# Nanobody design against UPF0102 protein ENJ60_02580

The target was UPF0102 protein ENJ60_02580, from Gammaproteobacteria.

Target sequence: MIKIKKKQTEKNNLFSLFKQKNNSRSLLGDNAENLAEDFLVRKKFKLIQANFRTKMGEIDRIMLDSRTLVFVEVRYRKNSQVSPIESVDIFKQRKLIKTAKLFLLKYPQYEHYPCRFDVVGLKDLNFSSIIWVKDAFQLEE

Starting nanobody (VHH), numbered sequentially rather than by an antibody scheme: DVQLVESGGGLVQPGGSLRLSCAASESRFRYSVYAWYRQGPGEQRELVAVIFDDGSIDYADSVKGRFTISRDNAKNMVYLLMSNLRPEDTAVYYCNRIGYTPWGQGTQVTVSS

The predicted pose of the binder on its target:
């Protein structure tokens, strides 16, 4: 929406549009993460925490599948021919593992839960494009 | 079969320094992730510092720049060097490792004039 209300509104809307345009890929990434979360909630997962961020890395979603703690990496790659698991290389896996260990140290109530890492890949922002790789890699290597 | 023994606490004046030690009895020490926690009067236990098996480190914001965690894999020791101590650092300090449930006795640190 680019419109003054008058100049002040148009100025604010131009600033908002500029931010939206500059952040279009991050907004698509946020939408992909929300879609992946909604997909898993429909599978009866419970959300524990979104976007757990440390200087070691970030985990997109931390969820419960019954009594299993699931660390979820969401990969949105429009028109990608690379599978979601192939796009999470060993260096990214190591960052995710360290971040998960920090989560368990910060929240000791989950320390003894069975844990796994899942990768949810999307080619489009819809459920039918989801490729869900359960147990893609382990906390202990 | 893991035993963690904290030591090195004491009474110190504001601005002072103290080094805490954590002796670990385990064969997998060099592969394990260790952390220091603290619990102040009437407070919940909080994570203070983490040292990973590859030597990478993370700190709580409240102690960043003042505390240094380190490890000695030859001696199975984890250390917390605390500098520029403040009264709010007064707590019982605990060492623990990922995957280990029992807490030790801890070591008391009191920062007071």

All complex structures here were predicted, and every effect on binding was judged from those models rather than measured.

## Step 1: D54H/T101S

Changing the binder's D54 and T101 together gave a lower predicted affinity than the starting design. D54, in CDR2, had formed a salt bridge with target K98, and T101, in CDR3, had made a hydrogen bond to target H112. Histidine has no negative charge to offer the lysine, while serine keeps the threonine's hydroxyl. That makes position 54 the likelier culprit, but the variant could not be placed reliably on the target and the two changes were not separated.

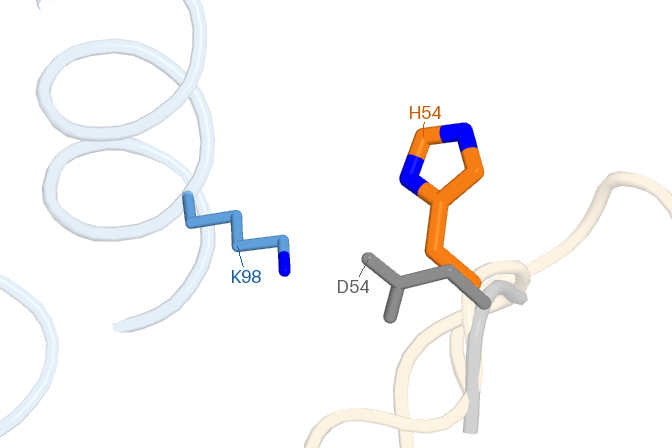
D54H overlaid on the earlier design's pose near target K98, with the old side chain in gray, the new one in orange and target residues in blue. Only one of the repeated predictions is pictured each time, with dashes for its possible hydrogen bonds; a bond that most other predictions lack is treated as absent in the text.

## Step 2: D54E

The predicted effect of D54E on the starting design was negative. Glutamate keeps the charge that paired with target K98 and adds only one methylene, yet the model no longer settled on a dependable pose. Charge alone was evidently not enough, and the shorter reach of aspartate may have mattered too.

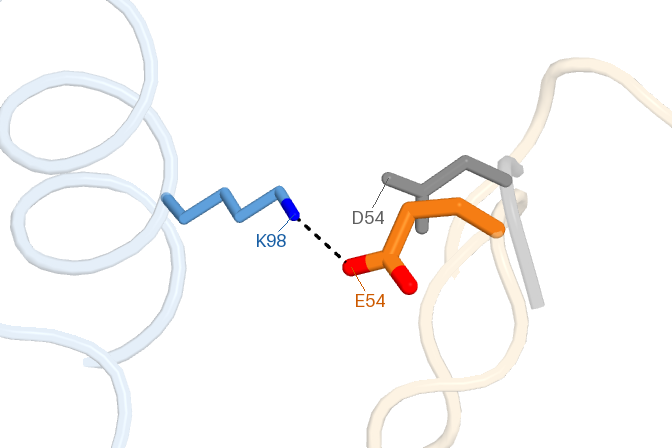
D54E shown with target K98.

## Step 3: F52Q

With F52Q in CDR2, predicted affinity fell below that of the starting design. The phenylalanine had rested against target M56, in a loop, and target K98 and K101, on a helix. Methionine and the hydrocarbon stems of lysines make a good seat for an aromatic ring. A flexible, polar glutamine would probably fill it poorly, although the variant's pose was too uncertain to show this.

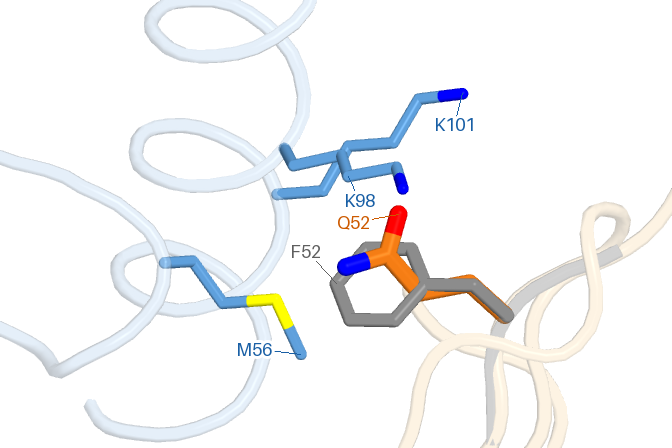
F52Q overlaid on the earlier design's pose, with target M56, K98 and K101.

## Step 4: F52Y

F52Y also lowered predicted affinity relative to the starting design. Tyrosine retains the ring that lay against target M56, K98 and K101, adding just a hydroxyl, but no trustworthy pose emerged. One reading is that the site wanted a nonpolar ring of closely matched size, with little room for a polar tip.

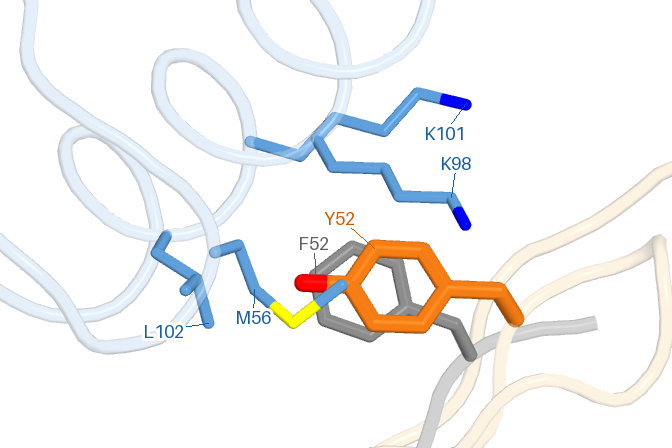
F52Y among target M56, K98, K101 and L102.

## Step 5: D54S/T101F

For D54S/T101F, the predicted effect was negative, and the starting design remained the running best. Serine cannot form the salt bridge that binder D54 made with target K98, and phenylalanine lacks the hydroxyl that binder T101 could offer target H112. Either loss could have contributed. With the variant's placement unresolved, their shares were unknown.

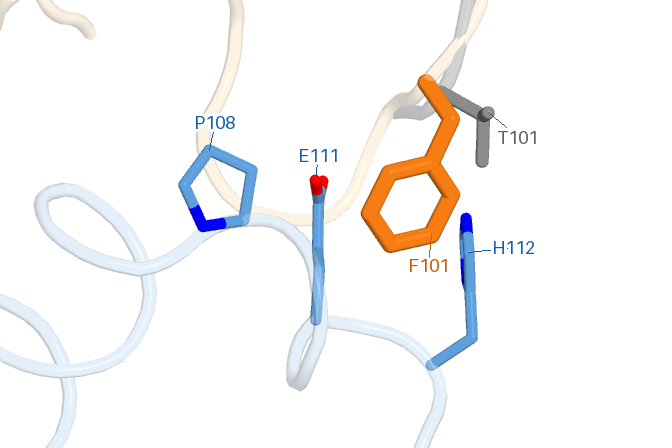
T101F overlaid on the earlier design's pose, near target P108, E111 and H112.

## Step 6: D54Y

Predicted affinity was lower with D54Y than with the starting design. The change put a large, neutral ring in place of the small carboxylate that had paired with target K98. Aromatic rings can interact favorably with lysine, but no convincing pose was found here. Together with D54E, this suggested that the position needed both negative charge and a short side chain.

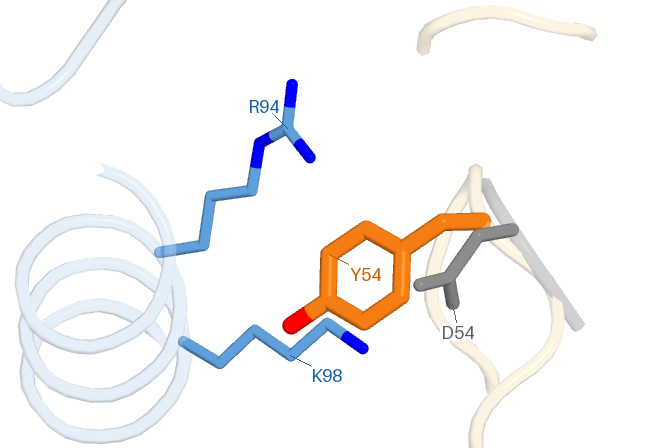
D54Y overlaid on the earlier design's pose, beside target R94 and K98.

## Step 7: F52M/D54I

The CDR2 pair F52M/D54I had a negative predicted effect on the starting design. Both original residues had engaged target K98, F52 through packing and D54 through charge, and F52 had also touched target M56 and K101. Methionine is nonpolar but lacks the ring's flat face, and isoleucine cannot pair with a charge. The variant had no well-defined pose, so neither change could be singled out.

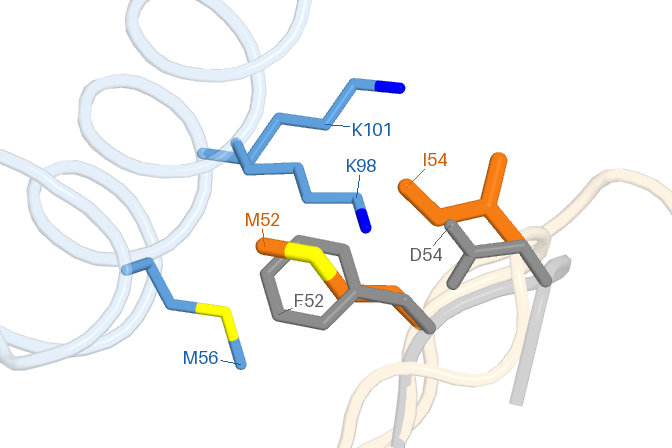
F52M/D54I overlaid on the earlier design's pose, with target M56, K98 and K101.

## Step 8: F52S/T101D

F52S/T101D came out with lower predicted affinity than the starting design. Serine removes nearly all the surface that binder F52 had presented to target M56, K98 and K101. Aspartate brings a negative charge to the CDR3 position that had bonded to target H112. Losing the ring would fit the earlier results at position 52, but the uncertain pose left the role of T101D open.

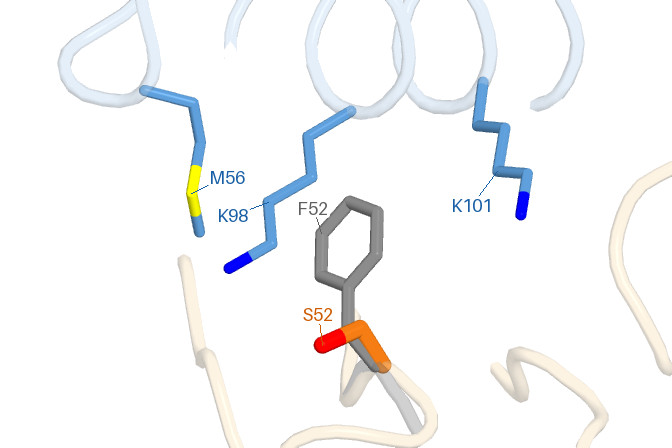
F52S overlaid on the earlier design's pose, facing target M56, K98 and K101.

## Step 9: S32Y/V50A

S32Y/V50A raised predicted affinity above that of the starting design and became the running best. Binder position 32, in CDR1, made no consistent contact with the target as either serine or tyrosine. In CDR2, V50 had packed against target L102 and L105, whereas the smaller alanine only grazed them.

These contacts did not explain the gain, since the direct effect was less packing. The tyrosine might have influenced the shape of the binder's own loops, but neither change could be credited on its own. Both were carried forward.

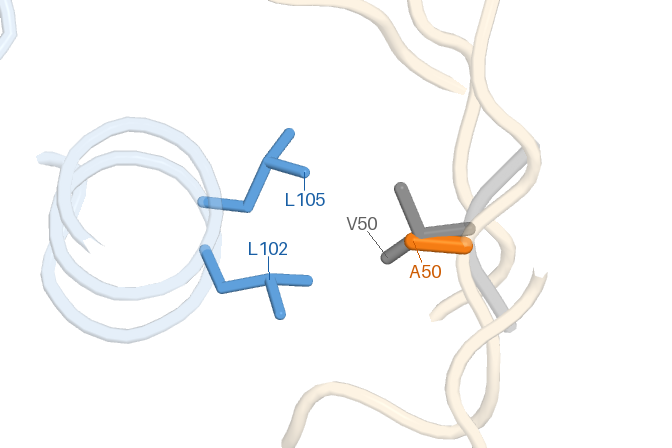
V50A opposite target L102 and L105.

## Step 10: R97F

R97F left predicted affinity far lower than that of the running best, the S32Y/V50A design. Binder R97, at the base of CDR3, had only brushed target L105 and E111, and the phenylalanine variant could not be positioned with confidence. Such light contacts hardly accounted for so large a loss. The arginine may have supported the conformation of CDR3, or its positive charge may have been useful near target E111.

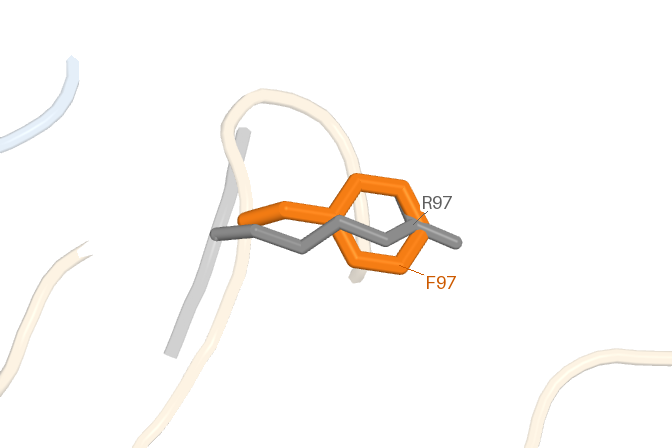
R97F, with no target residue near enough to be drawn.

## Step 11: F52W/R97G

The predicted effect of F52W/R97G was strongly negative against the running best. In that design, binder F52 contacted target L102 as well as M56, K98 and K101, and tryptophan may have been too bulky for the space between them. Glycine removed the arginine that had lightly touched target L105 and E111, and it could also have loosened CDR3. No reliable pose was obtained, and either change might have been responsible.

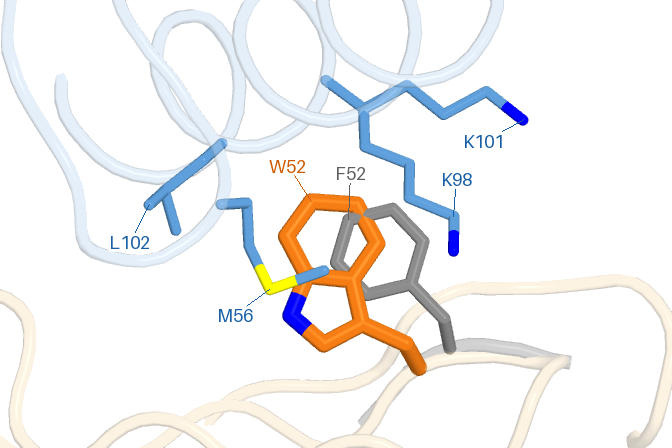
F52W among target M56, K98, K101 and L102.

## Step 12: F52W/S56K

Predicted affinity dropped far below the running best with F52W/S56K. Binder S56, in CDR2, had made a hydrogen bond to target K98, so a lysine there would bring two positive charges close together. The tryptophan again enlarged the ring lying against target M56, K98, K101 and L102. Repulsion and crowding were both plausible, but the variant's binding mode was too uncertain to distinguish them.

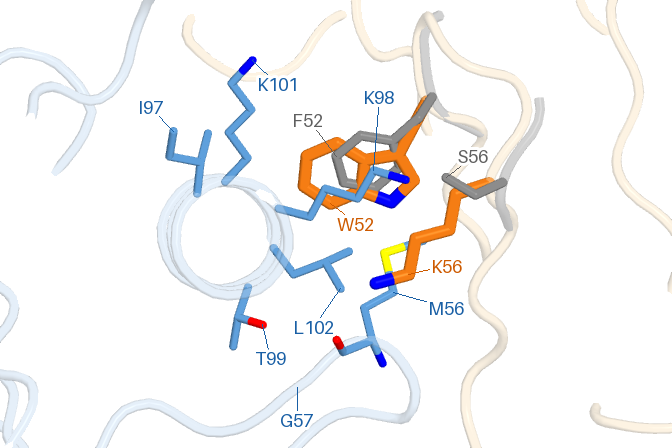
F52W/S56K overlaid on the earlier design's pose, with nearby target residues including M56, K98, K101 and L102.

## Step 13: S56D

With S56D, predicted affinity was higher than that of the running best. The serine's hydrogen bond to target K98 gave way to a salt bridge, and the aspartate also packed against target M56. Target K98 now had two acidic partners on CDR2, D54 and D56.

Because this was a single change, the gain could be assigned to it, most likely through better charge pairing and the added packing. That reading also fitted the loss seen when the position carried a lysine. S56D joined S32Y/V50A in the running best.

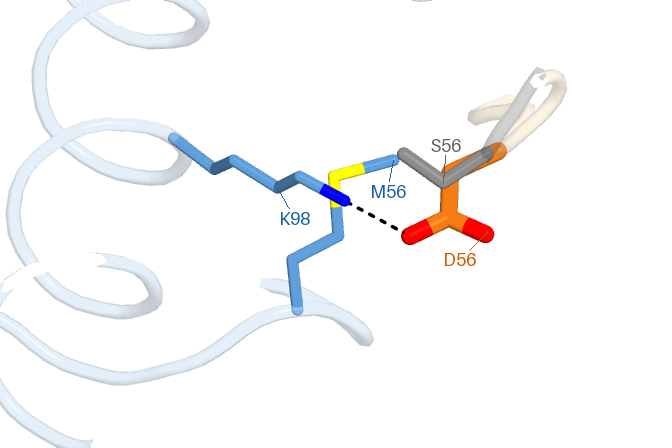
S56D with target M56 and K98.

## Step 14: V33T

V33T, in CDR1, had a positive predicted effect relative to the running best and was kept. Threonine is shaped much like valine, with a hydroxyl in place of one methyl, and both made only glancing contact with target K101 and L105.

The differences appeared in CDR3. Binder I98 gained packing against target L104, while the backbones of binder G99 and Y100 lost their hydrogen bonds to target E111. The change may have let CDR3 settle differently against the helix, with the extra nonpolar contact outweighing the lost bonds.

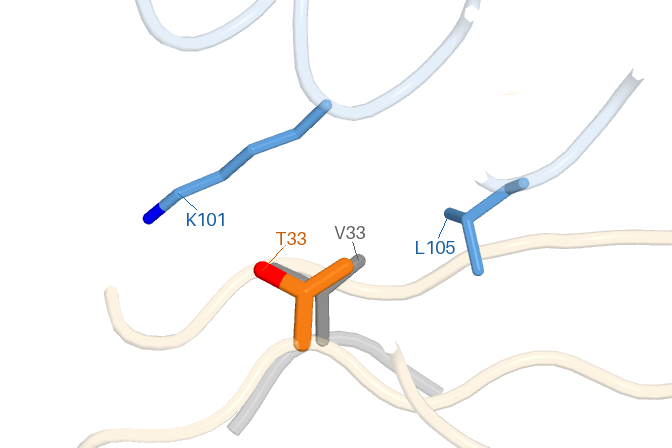
V33T near target K101 and L105.

## Step 15: D58V

D58V lowered predicted affinity compared with the running best and was not kept at this step. Binder D58, in CDR2, had lain against target L102. The valine held that contact and added one with target M56, and elsewhere binder W103 began to touch target P108. A nonpolar side chain would seem to suit leucine and methionine, so the contacts did not explain the loss. Gaining contacts was no guarantee of a better prediction.

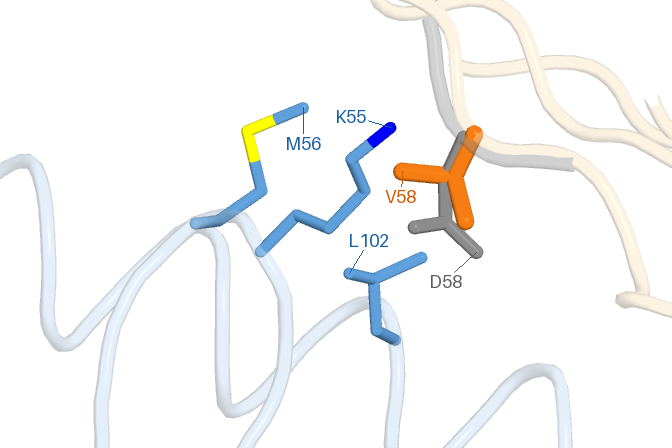
D58V with target K55, M56 and L102.

## Step 16: A50V/D58V

A50V/D58V gave a higher predicted affinity than the running best from step 14 and replaced it. Restoring the binder's original V50 turned the alanine's marginal contact with target L102 and L105 back into proper packing. V58 again reached target M56 as well as L102.

This variant differed from that of step 15 only at position 50, so with V58 present, valine was favored there over alanine. The two valines may have formed a continuous nonpolar surface around target L102, which an alanine would leave incomplete. A50V was not tried alone on this background, so the benefit of V58 itself remained uncertain. The result also hinted that S32Y had driven the gain in step 9, without proving it.

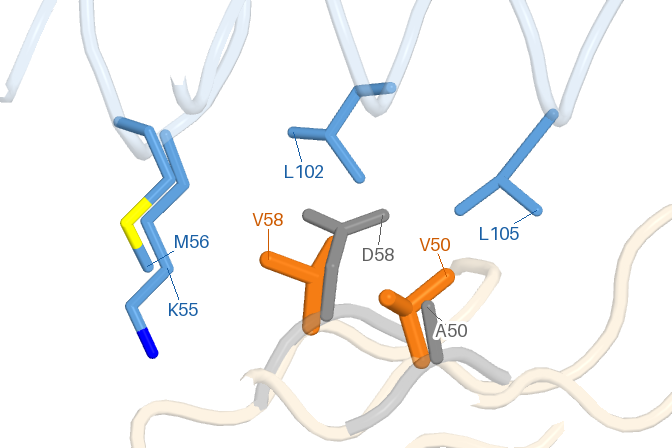
A50V/D58V with target K55, M56, L102 and L105.

## Step 17: D53W/D54E

For D53W/D54E, predicted affinity was far lower than for the running best, which stayed unchanged. Binder D53, in CDR2, had no persistent contact with the target, while D54 formed its salt bridge with target K98. The variant yielded no credible pose. D54E had already been unfavorable alone in step 2, and the bulky tryptophan may have disturbed the loop further, but its contribution was not isolated.

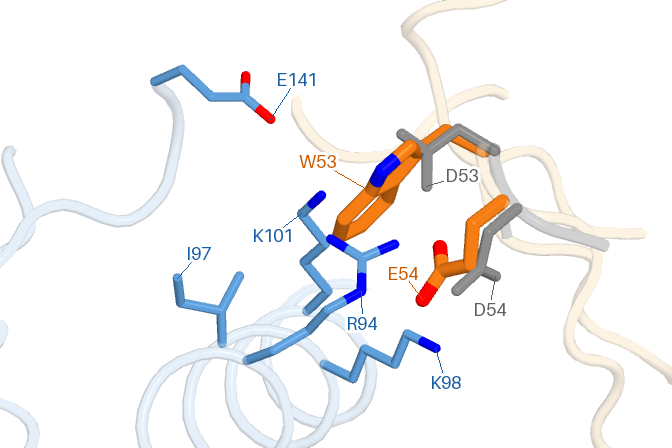
D53W/D54E overlaid on the earlier design's pose, with target R94, I97, K98, K101 and E141.

## The best design

The best design overall came from step 16. It carried S32Y/V33T/S56D/D58V, with position 50 back at valine. Its predicted affinity was far higher than that of the starting design, and its interface was modelled with confidence.

Final sequence: DVQLVESGGGLVQPGGSLRLSCAASESRFRYYTYAWYRQGPGEQRELVAVIFDDGDIVYADSVKGRFTISRDNAKNMVYLLMSNLRPEDTAVYYCNRIGYTPWGQGTQVTVSS

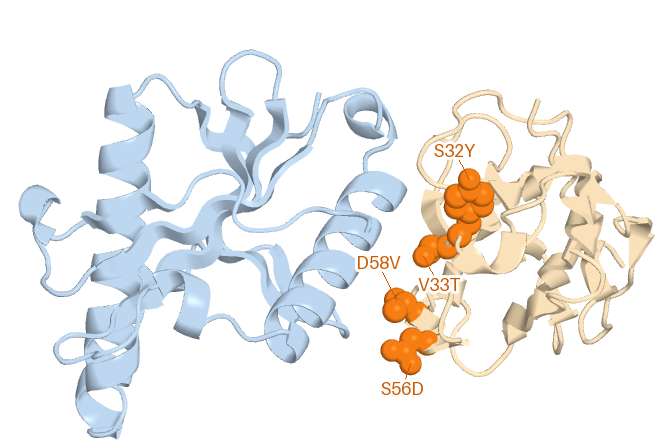
The whole final complex, with the target in pale blue, the binder in pale orange and the side chains that differ from the start as orange spheres.

## What the predictions favored for this target

The predictions favored a binder that covered the target's helical face from K98 to K106, together with loop residue M56. Target L105 was the nonpolar center, surrounded by binder A35, Y37, L47, V50 and I98. Y37 also made a hydrogen bond to its backbone, L47 reached target K106, and I98 lay against target K101 and L104. Of these five binder positions, only 50 was varied, so the others were supported by their modelled contacts alone.

Around target M56 and L102, the models preferred phenylalanine at binder position 52, with valines at 50 and 58 as a pair. Target K98 was best served by short acidic side chains, the aspartates at binder positions 54 and 56. Threonine was favored at binder position 33, and tyrosine at 32 was retained without a clear role. The CDR3 hydrogen bonds to target E111 proved dispensable.

The predictions argued against replacing binder F52 or D54, even with close relatives such as tyrosine or glutamate, and against V58 alongside alanine at position 50. They also favored keeping binder R97 despite its slight contact and, less certainly, keeping positive charge away from target K98.